The target is DNA-directed RNA polymerase subunit Rpo11 from the DPANN group.

Target sequence: MEANILKTGDKNELKVEFSEKDEGFLNLIKTALWAQSETEMAGFKMDHPTAGKPIFTLKVKPGKDAKKVWNSALDSVSEQLDSFGKDVKKLK

Starting nanobody, numbered sequentially along its chain: QVQLVESGGGLVQAGDSLRLSCAASGRTSGIIEMAWFRQAPGKEREFVAAINVILDLTYYADSVRGRFTISKDNAKNTVNLRMNSLKSEDTAIYYCAAGRRSLFDFGYYEDEYDYWGQGTQVTVSS

Predicted complex (target, then binder):
């Protein structure tokens, strides 16, 4: 799935357009973003079942960097999904 | 210890296509993101494209969006960059990079990549 950054001029705001309508995946990101104290608004819009691309909006506290909060959320989701991640040591 | 080896560079004409490959070897478990950067003569190294290999999530620099495609081959532990509609301004040394975390802001997080290849030259003649 491709992510396209739509708005990068405001450091505390980020808009990301996704190429696919994967609501399960987008909800994982949303949940990971709301786990962070910097998050003020996080959500996505699914305009039409067959038209348009989902747009995810993230707004964080003024003076904070939305891209850093976004990457931390992606790391959280990636580790949850990676069965071979750093937590695999528990297999023994 | 992860080793990255780029291949597929060369001399082509404007409008041509090329496919770069980056083969990862060694202790590749825990790599979350792989990326392509490029450096033209006299310029700073710049971000081209990245893939989160866990989420299968891709993103591109604006200058290459719609022309370049990054993809992974899990069976070969390889990431590819398919470059279409090449322009003279695409002339550069292309570097493969890998990291153990997500790196969304490409130019801001260049020093956050843990492993780098030696680079492969792409030359686009007019």
């Amino acid at each position: 799935m491709e992510a396209n950054i739509l708005k990068t001029g405001d450091k505390n705001e980020l808009k990301v357009e996704f190429s696919e309508k994967d609501e399960g995946f987008l909800n994982l990101i949303k949940t990971a973003l709301w786990a962070q104290s910097e998050t003020e608004m996080a959500g996505f819009k699914m305009d039409h079942p067959t038209a348009g691309k989902p747009i995810f909006t993230l707004k964080v506290k003024p003076g904070k960097d939305a891209k850093k909060v976004w990457n931390s959320a992606l790391d959280s989701v990636s580790e949850q999904l990676d069965s071979f991640g750093k937590d695999v040591k528990k297999l023994k | 210890q992860v080793q990255l080896v780029e291949s597929g560079g060369g001399l082509v004409q404007a409008g041509d296509s090329l496919r770069l490959s980056c083969a990862a070897s060694g202790r590749t478990s825990g790599i979350i993101e792989m990326a392509w950067f490029r450096q033209a003569p006299g310029k700073e190294r710049e971000f081209v494209a990245a893939i989160n290999v866990i989420l299968d999530l891709t993103y591109y620099a604006d200058s290459v969006r719609g022309r370049f495609t990054i993809s992974k081959d899990n069976a070969k532990n390889t990431v590819n960059l398919r470059m279409n509609s090449l322009k003279s301004e695409d002339t550069a040394i292309y570097y493969c990079a890998a990291g153990r975390r997500s790196l969304f802001d490409f130019g801001y997080y260049e020093d956050e990549y843990d492993y780098w290849g030696q680079g492969t030259q792409v030359t686009v003649s007019s």

Every structure and outcome here is a computational prediction, and none has been confirmed by experiment.

Binder L55 rests against target F25, V77 and S78, L57 against target M1, A3, F18, F25 and L74, and F104 against target I5, L14, W70 and N71. Is L55H+L57F+F104Q predicted to be a stronger binder?

No, a far weaker one, so the starting nanobody remains the working design. The mutant cannot be placed reliably on the target. Putting polar groups and a bulkier ring against mostly hydrophobic surfaces may spoil the fit.

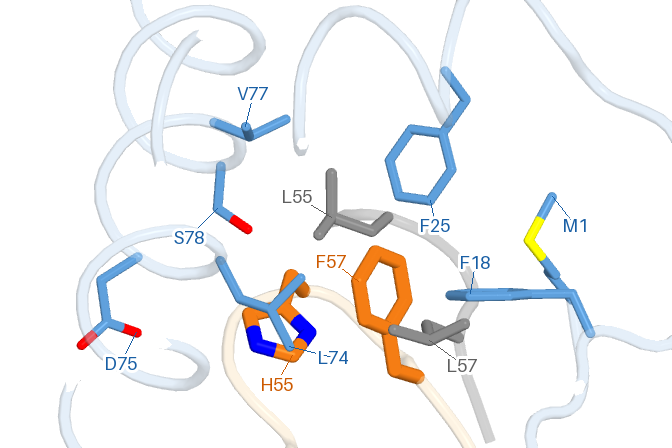
L57F and L55H, with old side chains in gray, new ones in orange, and target residues including F18, F25 and L74 in blue. Only one of the repeated predictions is pictured each time, with dashes for its possible hydrogen bonds; the discussion ignores those that don't recur across predictions.

Binder N52 hydrogen-bonds to target S78, I54 touches target S78 and D82, and F106 has no steady partner. Does N52G+I54L+F106V improve predicted binding over the working design?

No, it declines sharply. No dependable binding position emerges, so the contacts cannot say why. Glycine removes a hydrogen-bonding side chain and might also loosen CDR2.

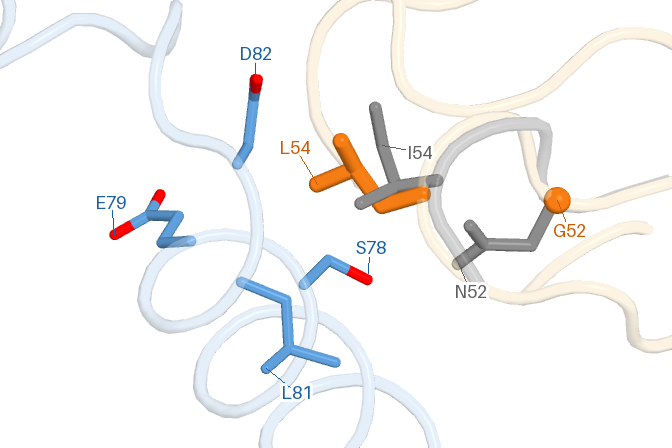
I54L and N52G, overlaid on the earlier pose, near target S78, L81 and D82.

The backbone of binder T58 pairs with that of target M1 and A3. What does N52Y+T58D+F104Q, which also replaces the partners of target S78 and W70, do to predicted affinity?

It lowers it greatly, and the arrangement of the complex becomes uncertain. Losing the F104 ring is again a plausible cause, though the other mutations could share the blame.

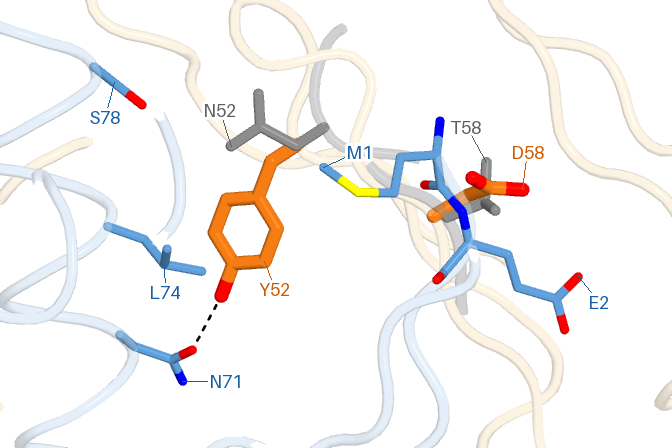
T58D and N52Y beside target M1, E2, L74 and S78.

Binder S102 touches target L74 and hydrogen-bonds to target D75, while L57 and F104 cover hydrophobic patches. True or false: L57N+S102A+F104P changes predicted binding very little?

False; it deteriorates badly, leaving no trustworthy picture of the complex. A hydrophobic side chain, a hydroxyl and an aromatic ring all go at once, which probably undermines both CDR2 and CDR3.

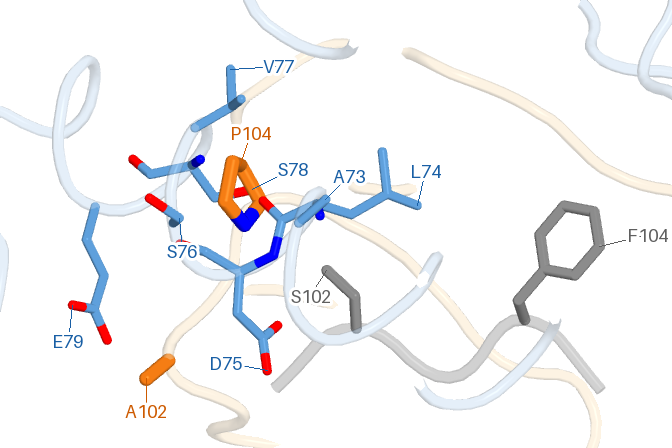
F104P and S102A, overlaid on the earlier pose, near target L74, D75 and S78.

Binder D105 forms a salt bridge with target K67, while G99 and E112 make no lasting contact. Is G99A+D105G+E112K expected to enhance or reduce affinity?

It is expected to enhance it, and this mutant becomes the working design. None of the new residues holds a steady contact, but binder F104 exchanges target L14 for V16 and L74, and binder F106 now meets target K67. CDR3 may settle into a shape worth more than the salt bridge, although no single mutation can be credited.

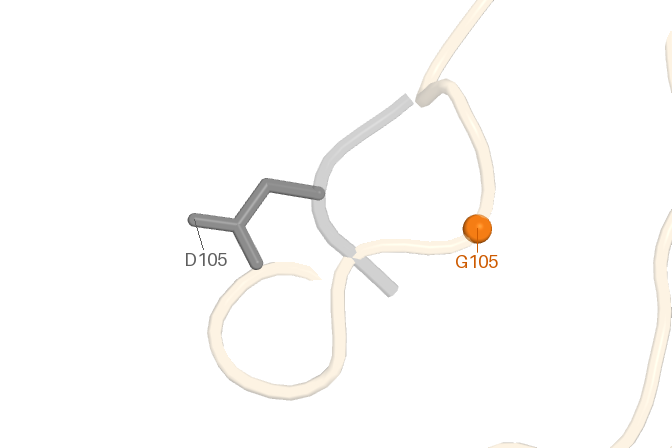
D105G, with the old binder overlaid on the new pose and no target residue close enough to draw.

Binder N52 bonds to target S78, L57 touches target M1, A3, F18 and L74, and F104 lies among target A3, I5, V16, W70 and L74. Is N52Y+L57I+F104Y modelled as a stronger binder?

No, as a much weaker one. Y52 meets target L74 and I57 meets target F25, but Y104 has no stable partner, and binder S102 loses a hydrogen bond to target D75. The added hydroxyl at 104 may suit its hydrophobic site poorly, or the bulky Y52 may displace S102.

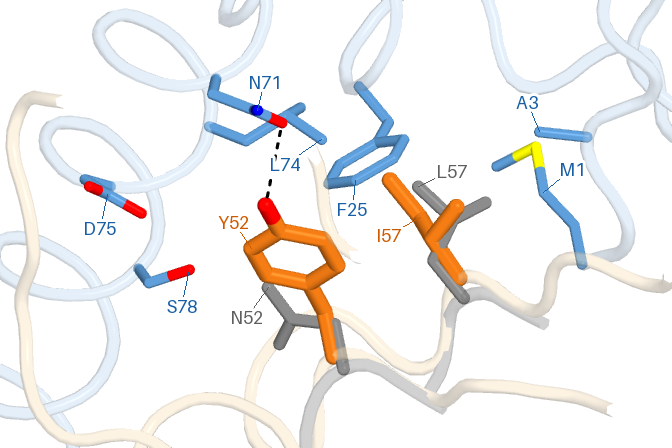
L57I and N52Y near target F25, L74, D75 and S78.

Binder I54 touches target S78 and D82, D56 pairs its backbone with target M1, and F106 leans on target I5 and K67. Does I54V+D56L+F106Y improve computed binding?

No, it is on a par, and the working design stays. V54 still touches target S78, L56 keeps the backbone bond, and Y106 hydrogen-bonds to target D65 while lying against K67 and K68. Position 56 probably tolerates the change because its bond needs no particular side chain.

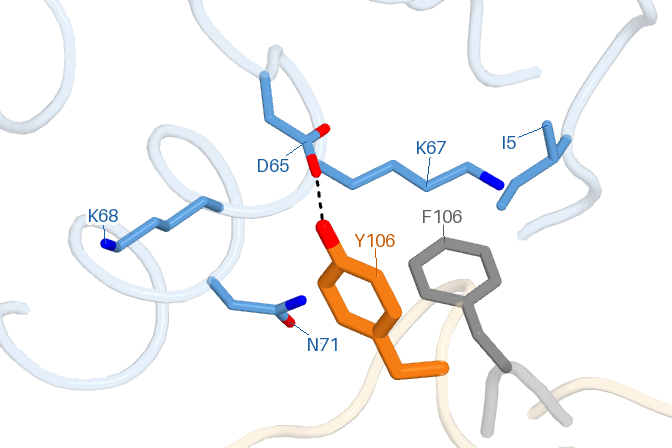
F106Y beside target D65, K67 and K68.

Binder L55 sits among target F25, V77, S78 and L81, S102 engages target N71, L74 and D75, and F106 touches target I5 and K67. What does L55V+S102T+F106Q do to modelled affinity?

It lowers it steeply. T102 preserves serine's contacts, but V55 reaches only target F25, and Q106 gives up packing for a hydrogen bond to target N71. Lost hydrophobic contact is a likely cause, as valine seems too short to reach the helix bearing target V77.

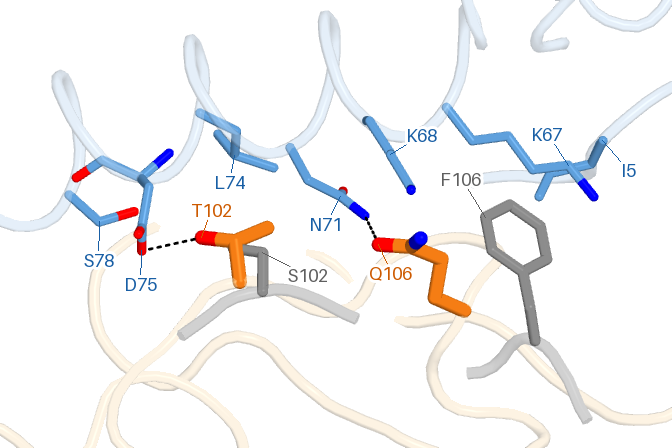
S102T and F106Q near target K67, N71, L74 and D75.

Binder I32 touches target S78, S102 bonds to target D75, and L103 only grazes target N71. True or false: I32T+S102Y+L103V leaves predicted binding nearly unchanged?

False; it becomes far worse, and the binder's placement is unresolved. Tyrosine may be too large for the spot where serine tucks against the target helix.

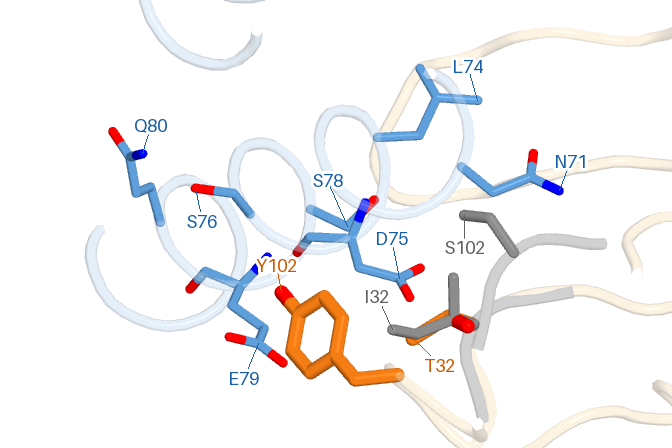
S102Y and I32T, overlaid on the earlier pose, near target L74, D75 and S78.

Binder R101 brushes target D75, S102 hydrogen-bonds to it, and F106 contacts target I5 and K67. Is R101N+S102H+F106M expected to raise or reduce affinity?

It is expected to reduce it severely. The complex is too uncertain for contacts to be read, but crowding by a ring at 102 is again a reasonable guess.

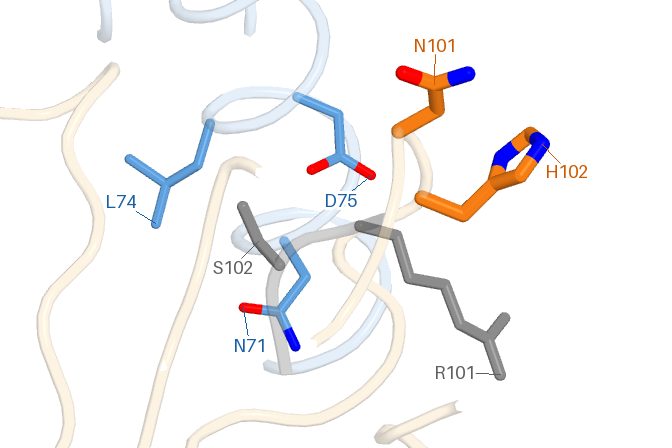
S102H and R101N, overlaid on the earlier pose, beside target N71, L74 and D75.

Binder L55 and L57 cover the patch around target F18, F25, L74 and V77, while Y109 skims target D65, K67, K68 and N71. Is L55R+L57I+Y109R predicted to bind more strongly?

No, far more weakly, with no well-defined way of docking. A charged arginine at the largely hydrophobic site of 55 is a likely culprit, though it is not tested alone.

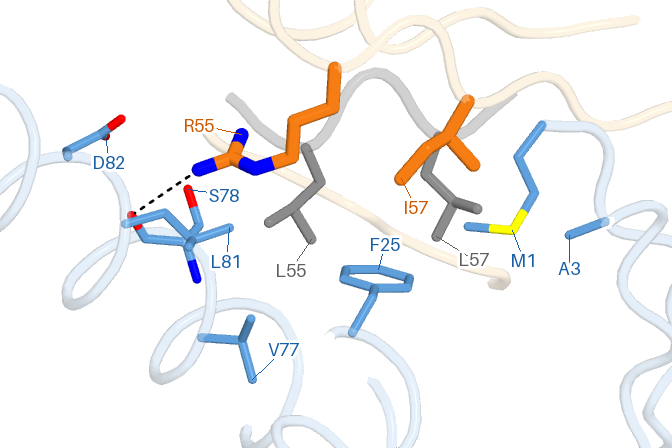
L57I and L55R near target F25, V77 and L81.

Binder Y59 lightly touches target A3, Y109 lies loosely near target K67, and S102 bonds to target D75. Compared with the working design, does Y59K+S102L+Y109H improve predicted binding?

No, it falls a long way, and no reliable complex forms in the prediction. Leucine adds bulk at 102 and cannot make serine's side-chain hydrogen bond, either of which could matter.

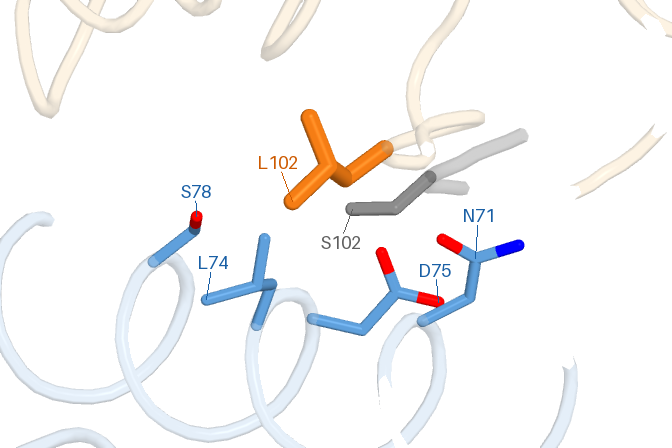
S102L beside target N71, L74, D75 and S78.

Binder L57 lies against target M1, A3, F18 and L74, whereas Y59 and Y109 make only glancing contacts. What does L57N+Y59L+Y109F do to computed affinity?

It lowers it greatly. The binder adopts a different pose, with N57 hydrogen-bonded to the backbone of target M1, L59 against target A3 and I5, and F109 still peripheral. The new polar bond seems a poor substitute for leucine's hydrophobic coverage.

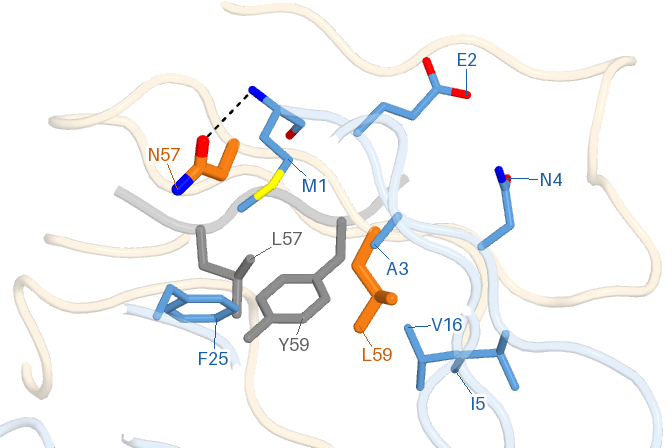
L57N and Y59L near target M1, A3 and I5.

Binder L55 contacts target F25, V77, S78 and L81, T58 pairs its backbone with target M1 and A3, and Y59 grazes that A3. True or false: L55I+T58I+Y59D has little effect on predicted binding?

False; it deteriorates markedly. I58 keeps the backbone bonds and D59 remains marginal, but I55 loses target V77 and L81. Leucine's shape may matter as well as its hydrophobicity, and the new charge at 59 could add a cost.

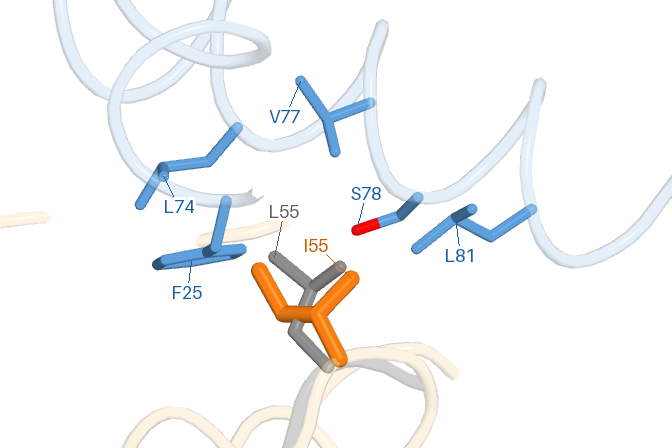
L55I beside target F25, V77, S78 and L81.

Binder I32 rests on target S78, F106 on target I5 and K67, and Y113 has no regular partner. Is I32R+F106Y+Y113W expected to enhance or reduce affinity?

It is expected to enhance it, and all three mutations join the working design. R32 keeps target S78 and adds a salt bridge to E79. Y106 keeps target K67 and hydrogen-bonds to D65, W113 makes no steady contact, and binder N52 loses its bond to target S78. Since F106Y appeared earlier in a neutral mutant, the salt bridge is an appealing explanation, but its effect is not isolated.

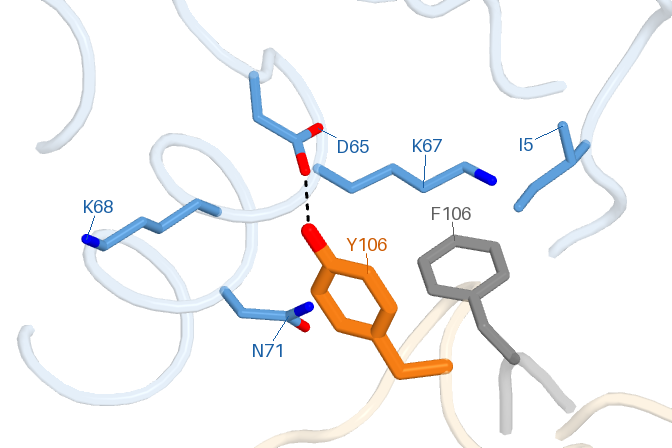
F106Y near target I5, D65, K67 and N71.

Binder L55 now touches target F25, L74, V77 and S78, Y59 grazes target A3, and G105 just reaches target I5 and K67. Is L55F+Y59D+G105F predicted to be a stronger binder?

No, a far weaker one. F55 stays on its hydrophobic patch and D59 remains marginal. F105 spreads over target A3, I5, L14, V16 and K67, while binder F104 loses target I5, V16 and W70. The new ring at 105 appears to push its neighbor out of place.

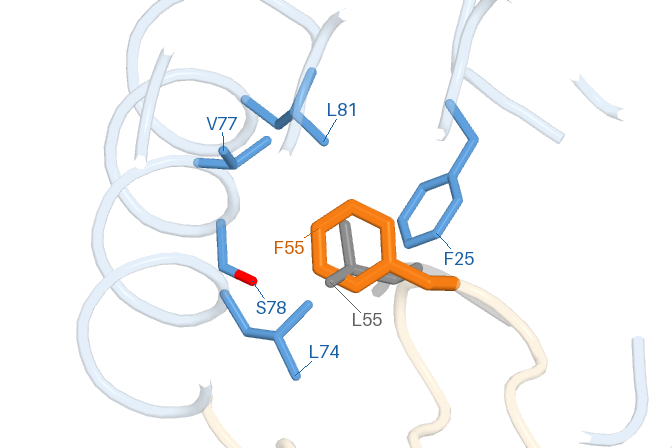
L55F among target F25, L74, V77 and L81.

Binder L57 contacts target F18, F25 and L74, F104 contacts target A3, I5, V16 and W70, and G105 skims target I5 and K67. Does L57M+F104L+G105S improve modelled binding?

No, it declines heavily. M57 trades target F25 for A3, S105 touches target K67, and L104 retains only target I5 and W70. Leucine probably fills that site less completely than phenylalanine, though the other mutations may contribute.

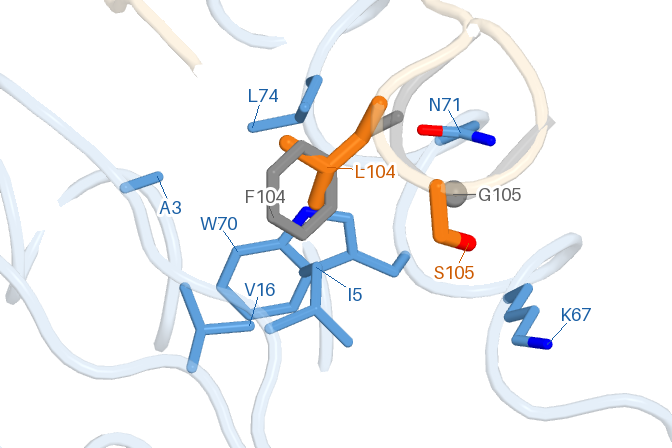
F104L and G105S near target I5, V16, K67 and W70.

Binder D56 pairs its backbone with target M1, L57 touches target F18, F25 and L74, and Y106 engages target D65 and K67. What does D56E+L57I+Y106L do to predicted affinity?

Nothing meaningful, so the working design is kept. E56 preserves the backbone bond, I57 holds target F25 and L74, and L106 holds target K67. The bond to target D65 thus seems dispensable, and the earlier losses involving L57I probably owe more to its companion mutations.

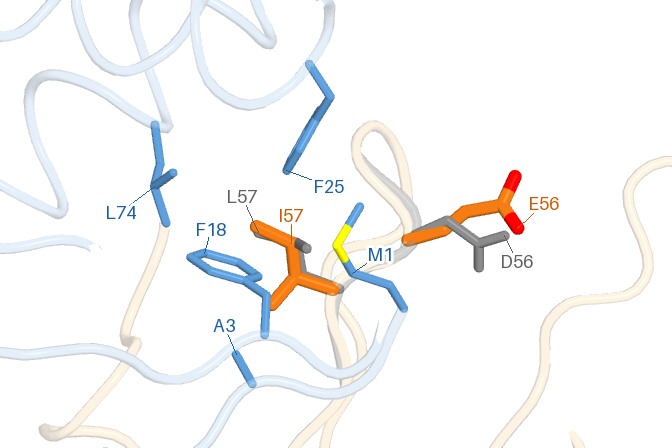
L57I and D56E beside target M1, F18, F25 and L74.

Which design comes out best overall?

The one carrying I32R+G99A+D105G+F106Y+E112K+Y113W, which has a confidently modelled interface and is predicted to bind far better than the starting nanobody.

Its sequence: QVQLVESGGGLVQAGDSLRLSCAASGRTSGIREMAWFRQAPGKEREFVAAINVILDLTYYADSVRGRFTISKDNAKNTVNLRMNSLKSEDTAIYYCAAARRSLFGYGYYEDKWDYWGQGTQVTVSS

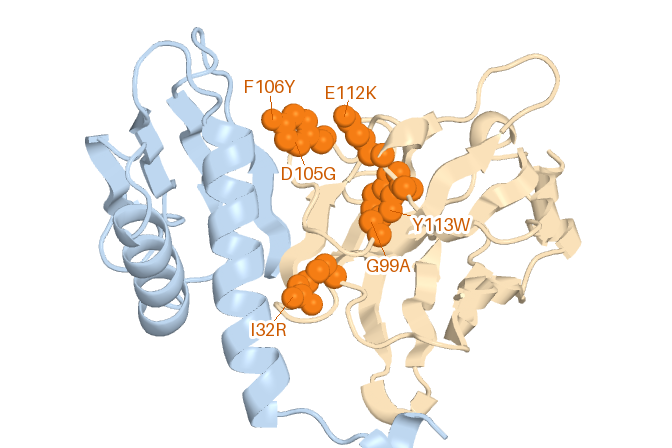
The whole final complex, with the target in pale blue, the binder in pale orange, and side chains that differ from the start as orange spheres.

What does this target want from a binder?

The predictions favor well-fitted hydrophobic side chains at the center: leucine at binder 55 against target F25, L74 and V77, leucine or isoleucine at 57 against target F25 and L74, and phenylalanine at 104 against target A3, I5, V16 and W70. They also favor a small serine at 102, hydrogen-bonded to target D75. Binder 56 and 58 pair with the target's first strand through their backbones, and 56 accepts acidic or hydrophobic side chains. Framework Y60 and R65 add contacts with target E2.

Around this center, the favored design has arginine at 32 facing target E79, glycine at 105, and tyrosine at 106 against target K67, where leucine also seems acceptable. The predictions argue against changing the shape or polarity of 55, putting asparagine at 57, enlarging 102, replacing the phenylalanine at 104 or adding a competing ring at 105. Mutants that alter N52 or Y59 also fare poorly. Because the mutations always come in groups, each of these preferences is an inference.